# Mutating a minibinder against a DUF1801 protein

The target is a DUF1801 domain-containing protein from the Asgard group.

Target sequence: MSFNNSDMKNLDEIFLKIKDVLEKHSNDFYTTDRYIDSKAKDQKPAYHVYGNKEVSLFGKDPQRTYIAGVIQQKNYVSFYFSPIYSHPDDFQNISPDLDKFLKGKSCFNINNLNPSLLKEIESLLLKGIEKYKNIEWI

Starting binder sequence: MKLPENSPEYQKFKKQYEKDMKEMRKAAKEFKKYLKENGLEKEYPFLDVDEQYASGDTLQAFIEYLLENGPEDDAGDLYLLIFMFGPR

Predicted structure:
């Protein structure tokens, strides 16, 4: 299946495409390939992006702000996007094609990907980064 | 500009966080009951969702429990809170 003219349904390929979008920011931010800090042998494929600035929210100890991440789950690829959770009013214009994958407020569970969806994900990420820079969370 | 804590934007985020943490605490209580009922407490010690203290194996088991058994529409948001506020 060609990514240019049909939906990509292979979860390994979907994960890598979304990870590529996130990795473009690896020089600017703190990133990790670890799903979680665990001794489990068979951790899921993952990539997480955090700000480098330590910020205190809700009276908690200062820590790096989570921006976004991608995890390959059993039946879909989850794209976690914290700016839509923290600032939902700033992210009202999500296309129907992406919105159908939204579960809850902040996680897109993607089981097929095309170039238009990937471009929208990249646009969301850039908008979220801009928002968090403007309020000095990153 | 740092976002002021008394702003409507900050307070809306805080209110959503506190609502979802109530669901997180409920899910953690159910997970601990599941561990006890299945004889798994020794294998998966230490979960405190308010202080985000867990062994790595326990946190991974809790996250997987949430995906399988958590609120259908909210499991991803609880997952996100672990990434936003969890131990590093």
């Amino acid at each position: 299946m060609s990514f240019n003219n049909s939906d990509m349904k292979n979860l390994d390929e979907i994960f890598l495409k979304i990870k590529d979008v996130l990795e473009k920011h690896s020089n600017d931010f703190y990133t990790t390939d670890r799903y979680i800090d665990s001794k489990a042998k068979d951790q899921k494929p993952a990539y997480h992006v955090y700000g480098n600035k330590e910020v205190s929210l809700f009276g908690k100890d200062p820590q790096r702000t989570y921006i976004a991440g991608v995890i390959q789950q059993k039946n879909y690829v989850s794209f976690y996007f914290s700016p839509i959770y923290s600032h939902p009013d700033d992210f009202q214009n999500i296309s129907p094609d992406l919105d159908k994958f939204l579960k809850g407020k902040s996680c897109f569970n993607i089981n097929n990907l095309n170039p238009s969806l990937l471009k929208e994900i990249e646009s969301l990420l850039l908008k979220g980064i801009e928002k968090y820079k403007n309020i000095e969370w990153i | 500009m740092k976002l002021p804590e008394n702003s409507p934007e900050y307070q809306k985020f805080k209110k959503q966080y506190e609502k979802d943490m109530k669901e997180m605490r409920k899910a953690a209580k159910e997970f601990k009951k599941y561990l006890k009922e299945n004889g798994l407490e020794k294998e998966y010690p230490f979960l405190d969702v308010d202080e985000q203290y867990a062994s790595g194996d326990t946190l991974q088991a809790f996250i997987e429990y949430l995906l399988e058994n958590g609120p259908e529409d909210d499991a991803g948001d609880l997952y996100l809170l672990i990434f936003m506020f969890g131990p590093r």

None of these binders has been made or tested; all structures and binding effects are predictions.

## Mutant 1: E23L and G86F

Binder E23, in helix 1, has no lasting target contact, and loop residue G86 only grazes target Q63. What happens when both become hydrophobic?

Prediction: The pair is predicted to strengthen binding, and this mutant becomes the working design. Neither side chain adds contacts, leaving the gain unexplained. Elsewhere, binder Q52 replaces D50 in hydrogen bonding to target K60, and the binder's F85 backbone bonds to target Q63.

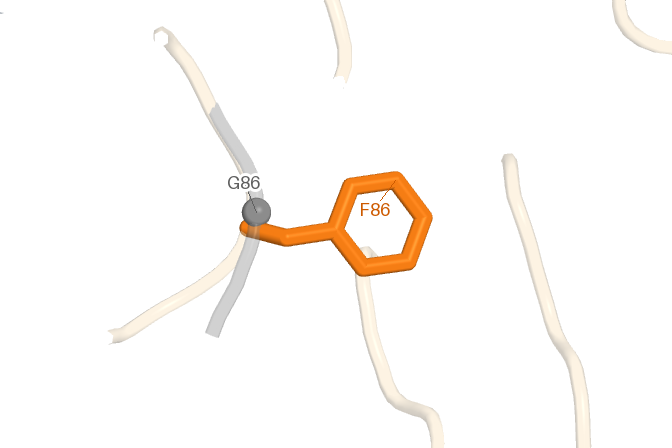
G86F, with the old residue gray and the new orange; target residues, blue in close-ups, are too distant to appear here. Each close-up shows one of several predicted models, with close polar atoms joined by dashes; the text counts only contacts that most of the models share.

## Mutant 2: E64D

In binder helix 2, E64 hydrogen bonds to target Y35 and forms a salt bridge with target K44. Does shortening it matter?

Prediction: E64D is predicted to be tolerated, and the working design stays unchanged. Aspartate loses both interactions and merely brushes target Y35, suggesting that they contribute little.

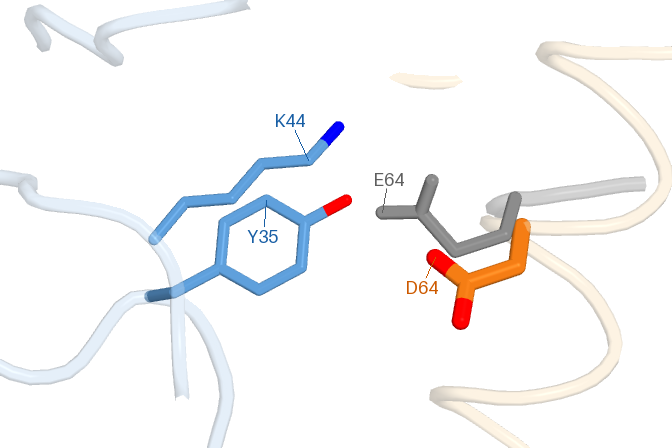
E64D beside target Y35 and K44.

## Mutant 3: D57S

Binder D57, in helix 2, rests against target K39 and hydrogen bonds to its backbone. How does a small, neutral serine compare?

Prediction: Predicted binding is about the same, so D57 stays. Serine only skims target S38, and binder I63 leaves target I36. The acid appears dispensable.

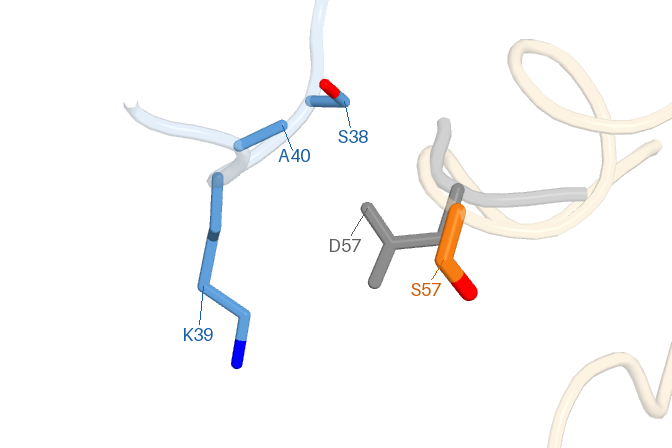
D57S with target S38, K39 and A40.

## Mutant 4: F13L and Y79E

F13, in binder helix 1, nestles among target L57, F58, Y85, S86 and W137. Binder Y79, in helix 3, lies against target Y80. What follows from replacing both rings?

Prediction: Together the mutations are predicted to be tolerated; neither is kept. Leucine loses target L57 and W137, while glutamate holds target Y80 and adds a hydrogen bond to it. Both effects could be small, or they could cancel.

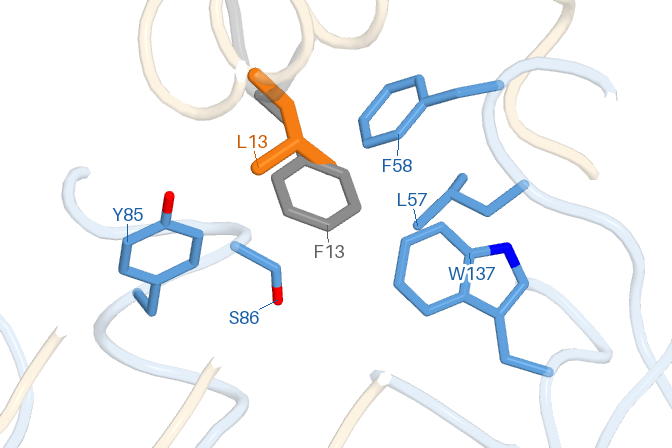
F13L among target L57, F58, Y85, S86 and W137.

## Mutant 5: D57Y

What if binder D57, which touches target K39 and bonds to its backbone, becomes a bulky tyrosine?

Prediction: The mutation is predicted to be neutral and is set aside. The ring lies against target K39 and A40 without the backbone bond, and binder Q60 loses its hydrogen bond to target S38. New packing may balance these losses.

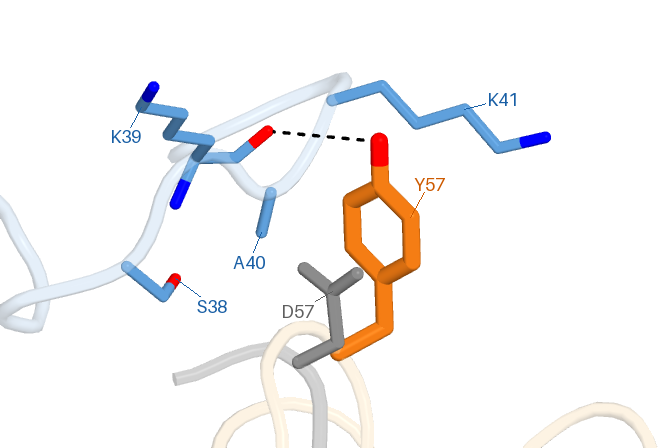
D57Y near target S38, K39, A40 and K41.

## Mutant 6: R88A

The binder's last residue, R88, touches and hydrogen bonds to target Y50. What does trimming it to alanine do?

Prediction: Little change in binding is predicted, and R88 remains. Alanine still reaches target Y50, and binder L59 meets target I36. A hydrogen bond at a possibly mobile chain end may be worth little.

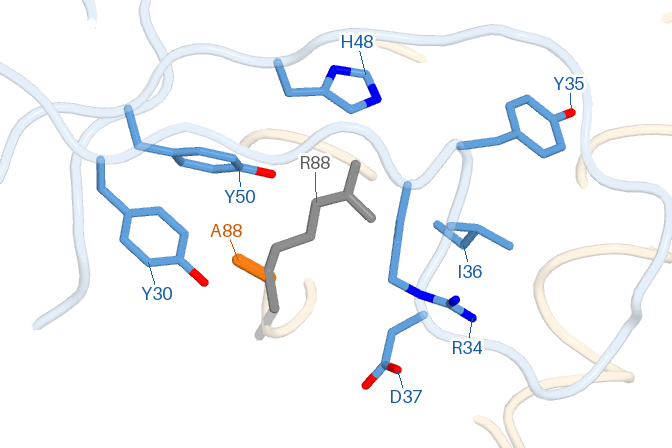
R88A with nearby target residues, including R34, Y35, H48 and Y50.

## Mutant 7: F13V and L81K

Binder F13 fills the patch around target F58 and W137, while L81, in binder helix 3, leans on target Y85. How do valine and lysine fare there?

Prediction: This pair is predicted to be damaging and is dropped. Valine no longer reaches target L57 or Y85, and lysine puts a positive charge near target K105. The backbone bond from binder D73 to target G104 also disappears. Lost packing and charge repulsion are both plausible causes.

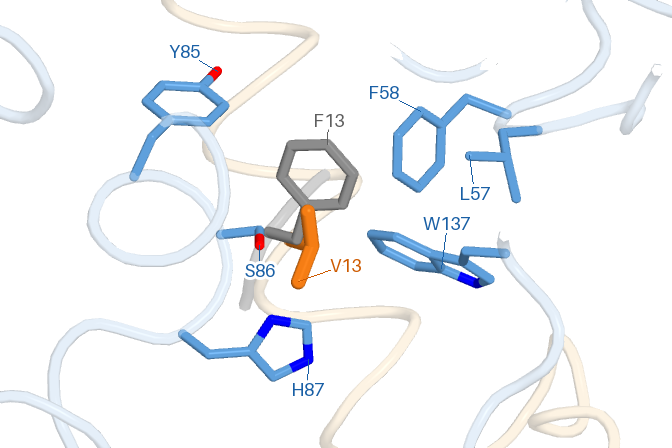
F13V among target L57, F58, Y85, S86, H87 and W137.

## Mutant 8: Q60F and F83W

Q60, in binder helix 2, touches target Y35, I36 and S38, hydrogen bonding to the last. Binder F83, in helix 3, sits against target H48, Y66, I71 and Y80. What does extra aromatic bulk do?

Prediction: Both together are predicted to be tolerated, without displacing the working design. Phenylalanine trades the hydrogen bond for contact with target A40. Tryptophan extends to target Y35 and I36, and its backbone bonds to target Y50. There seems to be room here, but little reward for filling it.

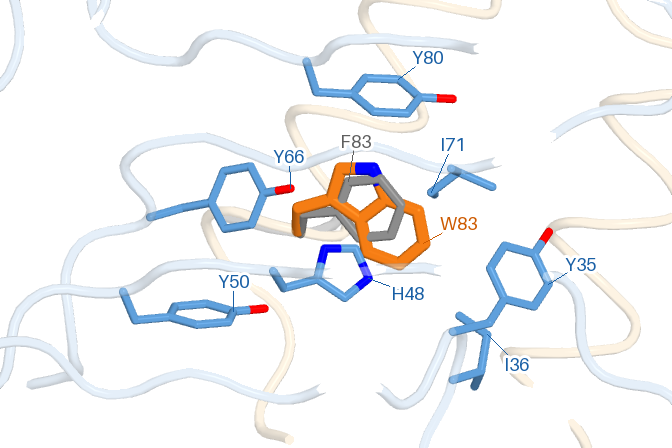
F83W with target Y35, I36, H48, Y50, Y66, I71 and Y80.

## Mutant 9: F13L

Binder F13 spans target L57, F58, Y85, S86 and W137. What does leucine do here on its own?

Prediction: F13L is predicted to weaken binding, so phenylalanine stays. Leucine misses target L57 and W137, and binder L3, Y17 and D20 also lose interactions. This largely hydrophobic patch probably needs the ring's reach. The comparison suggests that Y79E compensates for F13L in mutant 4.

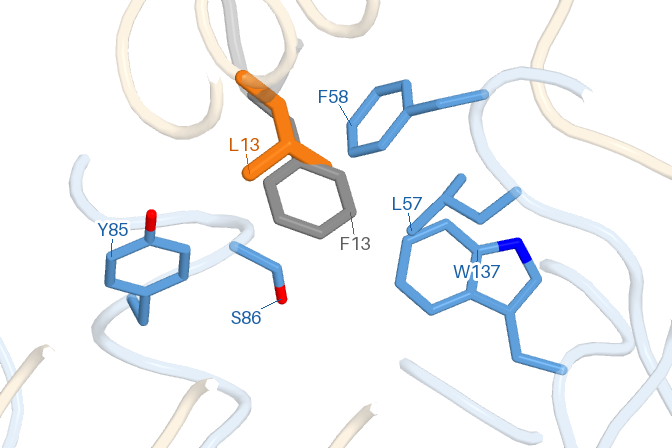
F13L against target L57, F58, Y85, S86 and W137.

## Mutant 10: K12E and L80T

K12, in binder helix 1, forms a salt bridge with target D89. Binder L80, in helix 3, contacts target Y66, S82 and Y85. What comes of a charge reversal plus a smaller, polar side chain?

Prediction: The combination is predicted to be neutral and is not adopted. The salt bridge goes. Threonine gives up target Y66 and Y85 but keeps S82 and hydrogen bonds to target S106, which may repay the lost packing.

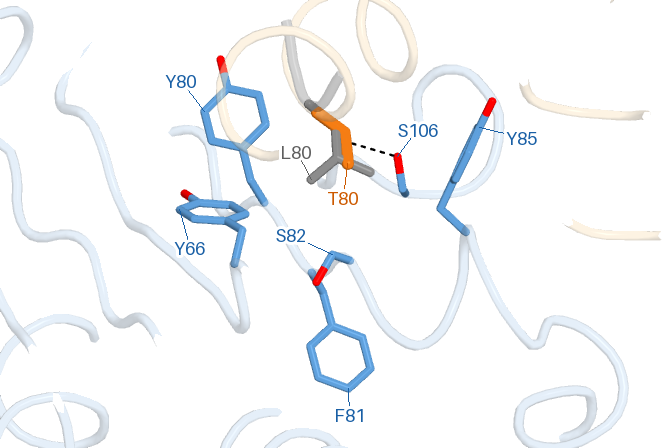
L80T with target Y66, Y80, F81, S82, Y85 and S106.

## Mutant 11: K2N and D77Y

Binder loop residue K2 grazes target I135 and E136. D77, in binder helix 3, touches target Y85 and G104, pairs with the charge of target K105, and hydrogen bonds to target K105 and S106. How does replacing both affect binding?

Prediction: Weaker binding is predicted, and the mutant is discarded. Asparagine settles against target E136. Tyrosine touches target G104 and K105 but makes none of aspartate's polar interactions, and binder Y17 leaves target K60. Losing the aspartate's network is the likelier cause, though K2N may contribute.

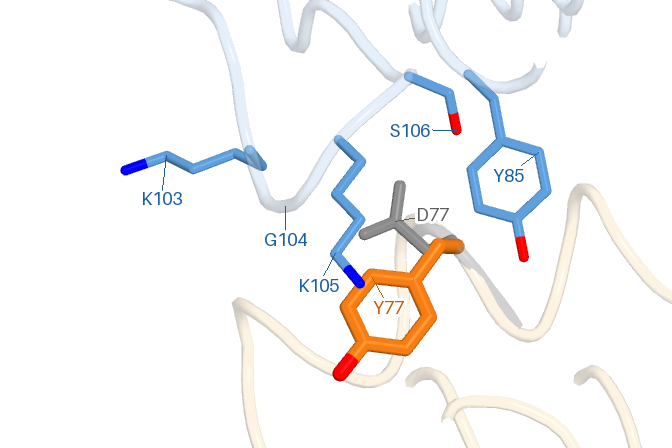
D77Y beside target Y85, K103, G104, K105 and S106.

## Mutant 12: D57E

Binder D57 holds target K39 through packing and a hydrogen bond to its backbone. Does a longer acid change anything?

Prediction: D57E is predicted to be tolerated and is not carried forward. Glutamate preserves both contacts. Since serine and tyrosine do about as well, this position seems indifferent to size and charge.

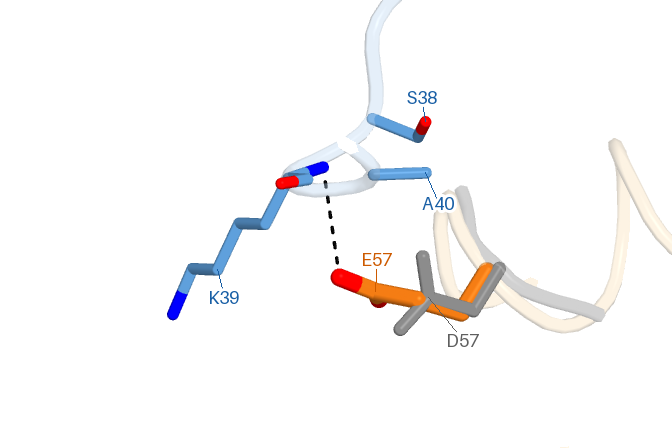
D57E alongside target S38, K39 and A40.

## Mutant 13: E64Q

Binder E64 bonds to target Y35 and pairs with target K44. What if it keeps its length but loses its charge?

Prediction: Modelled binding holds level, and E64 stays. Glutamine makes only glancing contact with target K44, and binder D57 and I63 lose interactions too. As with aspartate, the salt bridge looks optional.

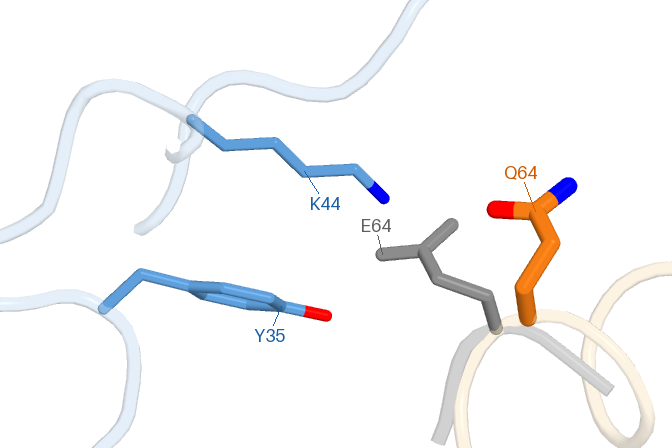
E64Q near target Y35 and K44.

## Mutant 14: G56S and Q60L

In binder helix 2, G56 skims target I36, D37 and S38, while Q60 touches target Y35 and I36 and bonds to target S38. What do serine and leucine bring?

Prediction: The pair is predicted to be neutral, leaving the working design in place. Serine touches target S38 and hydrogen bonds to the target's D37 backbone; leucine keeps target Y35 and I36 but loses S38. One polar contact may simply replace another.

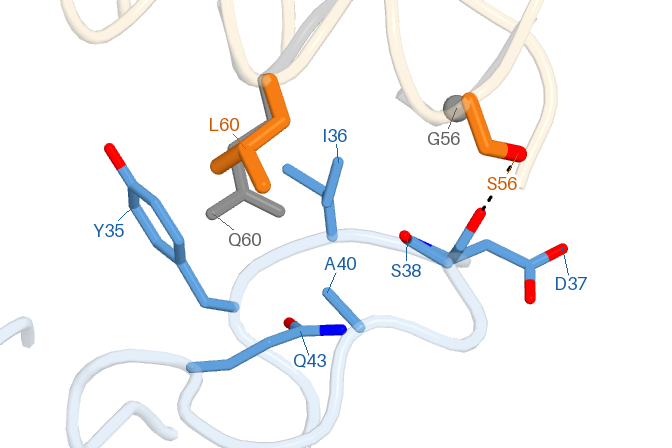
Q60L and G56S with target Y35, I36, D37, S38, A40 and Q43.

## Mutant 15: K12N and E64V

Binder K12 and E64 form salt bridges with target D89 and K44, respectively. What happens when both become uncharged?

Prediction: The double mutation is predicted to be tolerated, though it is not kept. Neither new residue contacts the target consistently. These bridges may add little because water competes well for charged groups.

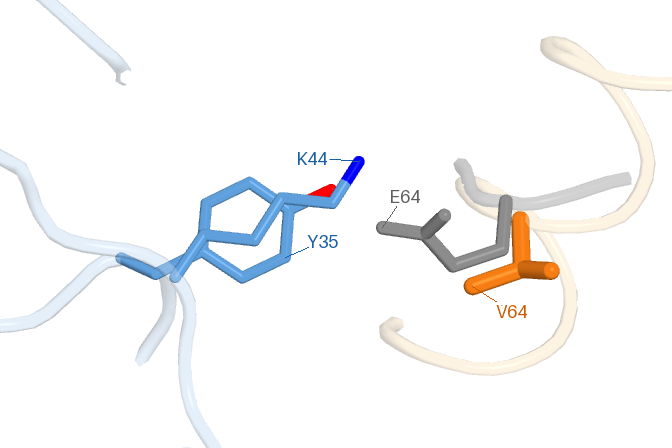
E64V with target Y35 and K44.

## Mutant 16: K2N and L80A

Binder K2 lightly touches target I135 and E136, and binder L80 rests on target Y66, S82 and Y85. How do asparagine and alanine compare?

Prediction: This mutant is predicted to weaken binding and is left behind. Asparagine keeps the same faint contacts, whereas alanine only grazes target Y80 and S106, and binder D77 loses some interactions. Alanine probably gives up packing without threonine's compensating hydrogen bond, although K2N is never examined alone.

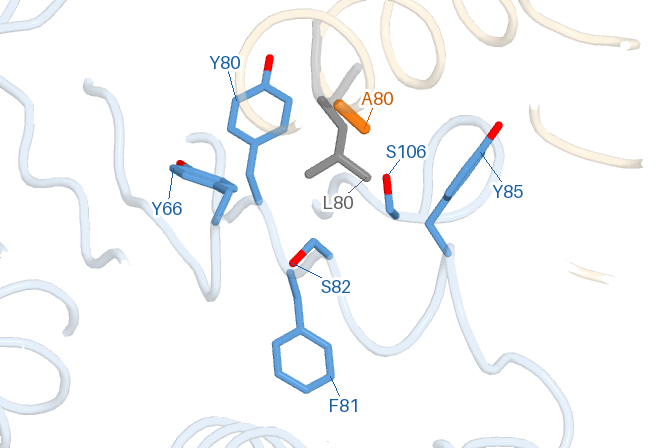
L80A among target Y66, Y80, F81, S82, Y85 and S106.

## Mutant 17: G70Y

Binder G70 lies in the loop between helices 2 and 3, with no persistent target contact. What does a tyrosine do there?

Prediction: G70Y is predicted to be advantageous and joins the working design. Tyrosine makes no lasting target contact either. Nearby, binder E72 and D73 now lean on target K103, while binder D77 loses its contact with target Y85 and its bond to the target's S106 backbone. Replacing flexible glycine may reposition the start of helix 3, but direct contacts do not explain the gain.

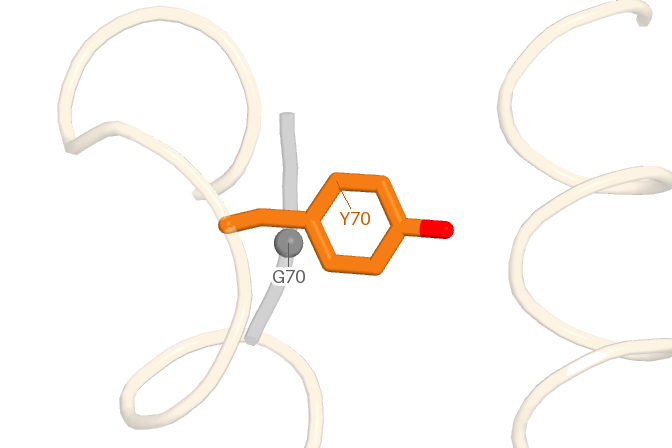
G70Y, with no target residue near enough to draw.

## Mutant 18: Y17K

Y17, in binder helix 1, lies against target F58 and K60 and hydrogen bonds to the latter. What is the effect of lysine?

Prediction: No real shift in binding is predicted, so Y17 remains. Lysine keeps target F58, but the links from binder positions 17, 52 and 85 to target K60 vanish. Its hydrocarbon stem may supply enough packing, and a new hydrogen bond from binder E72 to target N109 may help.

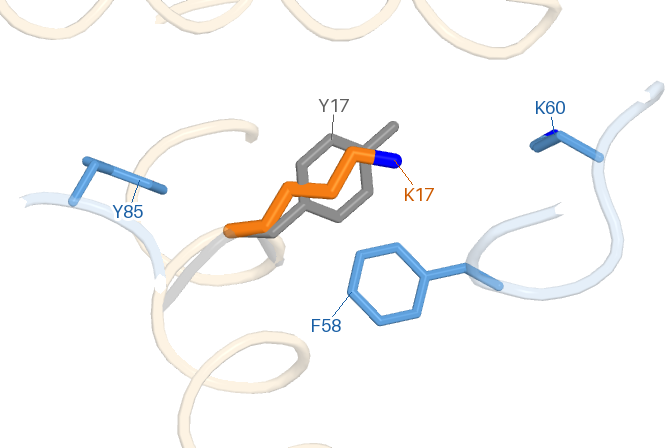
Y17K beside target F58, K60 and Y85.

## Mutant 19: Y79I

In the working design, binder Y79 now touches target Y35 and Y80 and hydrogen bonds to target Y35 and Q73. How does a branched, nonpolar isoleucine fare?

Prediction: Y79I is predicted to strengthen binding and is kept. Isoleucine retains only target Y80. Binder E72 exchanges a salt bridge with target K103 for a hydrogen bond to target N109. The contacts offer no clear explanation, but given the apparent compensation by Y79E, something smaller than tyrosine may fit more comfortably.

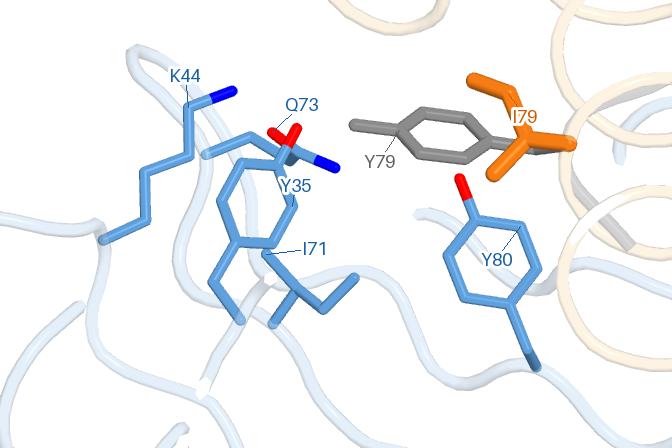
Y79I with target Y35, K44, I71, Q73 and Y80.

## The final design: E23L, G70Y, Y79I and G86F

Mutant 19 is the best design overall, and it is predicted to bind far better than the starting sequence, with a confidently modelled interface.

Final binder sequence: MKLPENSPEYQKFKKQYEKDMKLMRKAAKEFKKYLKENGLEKEYPFLDVDEQYASGDTLQAFIEYLLENYPEDDAGDLILLIFMFFPR

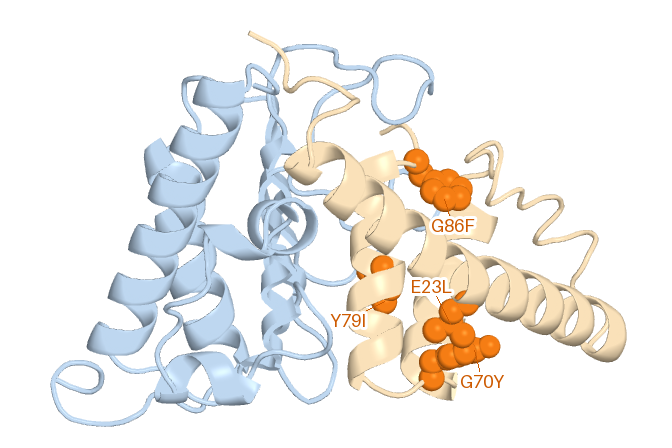
The final complex, with the target pale blue, the binder pale orange and side chains that differ from the start as orange spheres.

## What this target wants from a binder

The predictions favor an interface carried by binder helices 1 and 3. The clearest preference is for phenylalanine at binder position 13, reaching across target L57, F58, Y85 and W137. Paired mutations suggest, less firmly, aspartate at binder position 77 facing target K105, leucine or a hydrogen-bonding threonine at 80, and a nonpolar residue at 81. Binder position 83 accommodates phenylalanine or tryptophan against target Y66 and Y80.

They also favor isoleucine over tyrosine at binder position 79, tyrosine at 70, and L23 with F86 as a pair, although none of these side chains adds a direct contact. Binder positions 12, 17, 56, 57, 60, 64 and 88 accept the substitutions tried with little predicted effect.

The changes to avoid in the binder are a smaller aliphatic residue at 13 and, probably, tyrosine at 77, alanine at 80 and a positive charge at 81 beside target K105.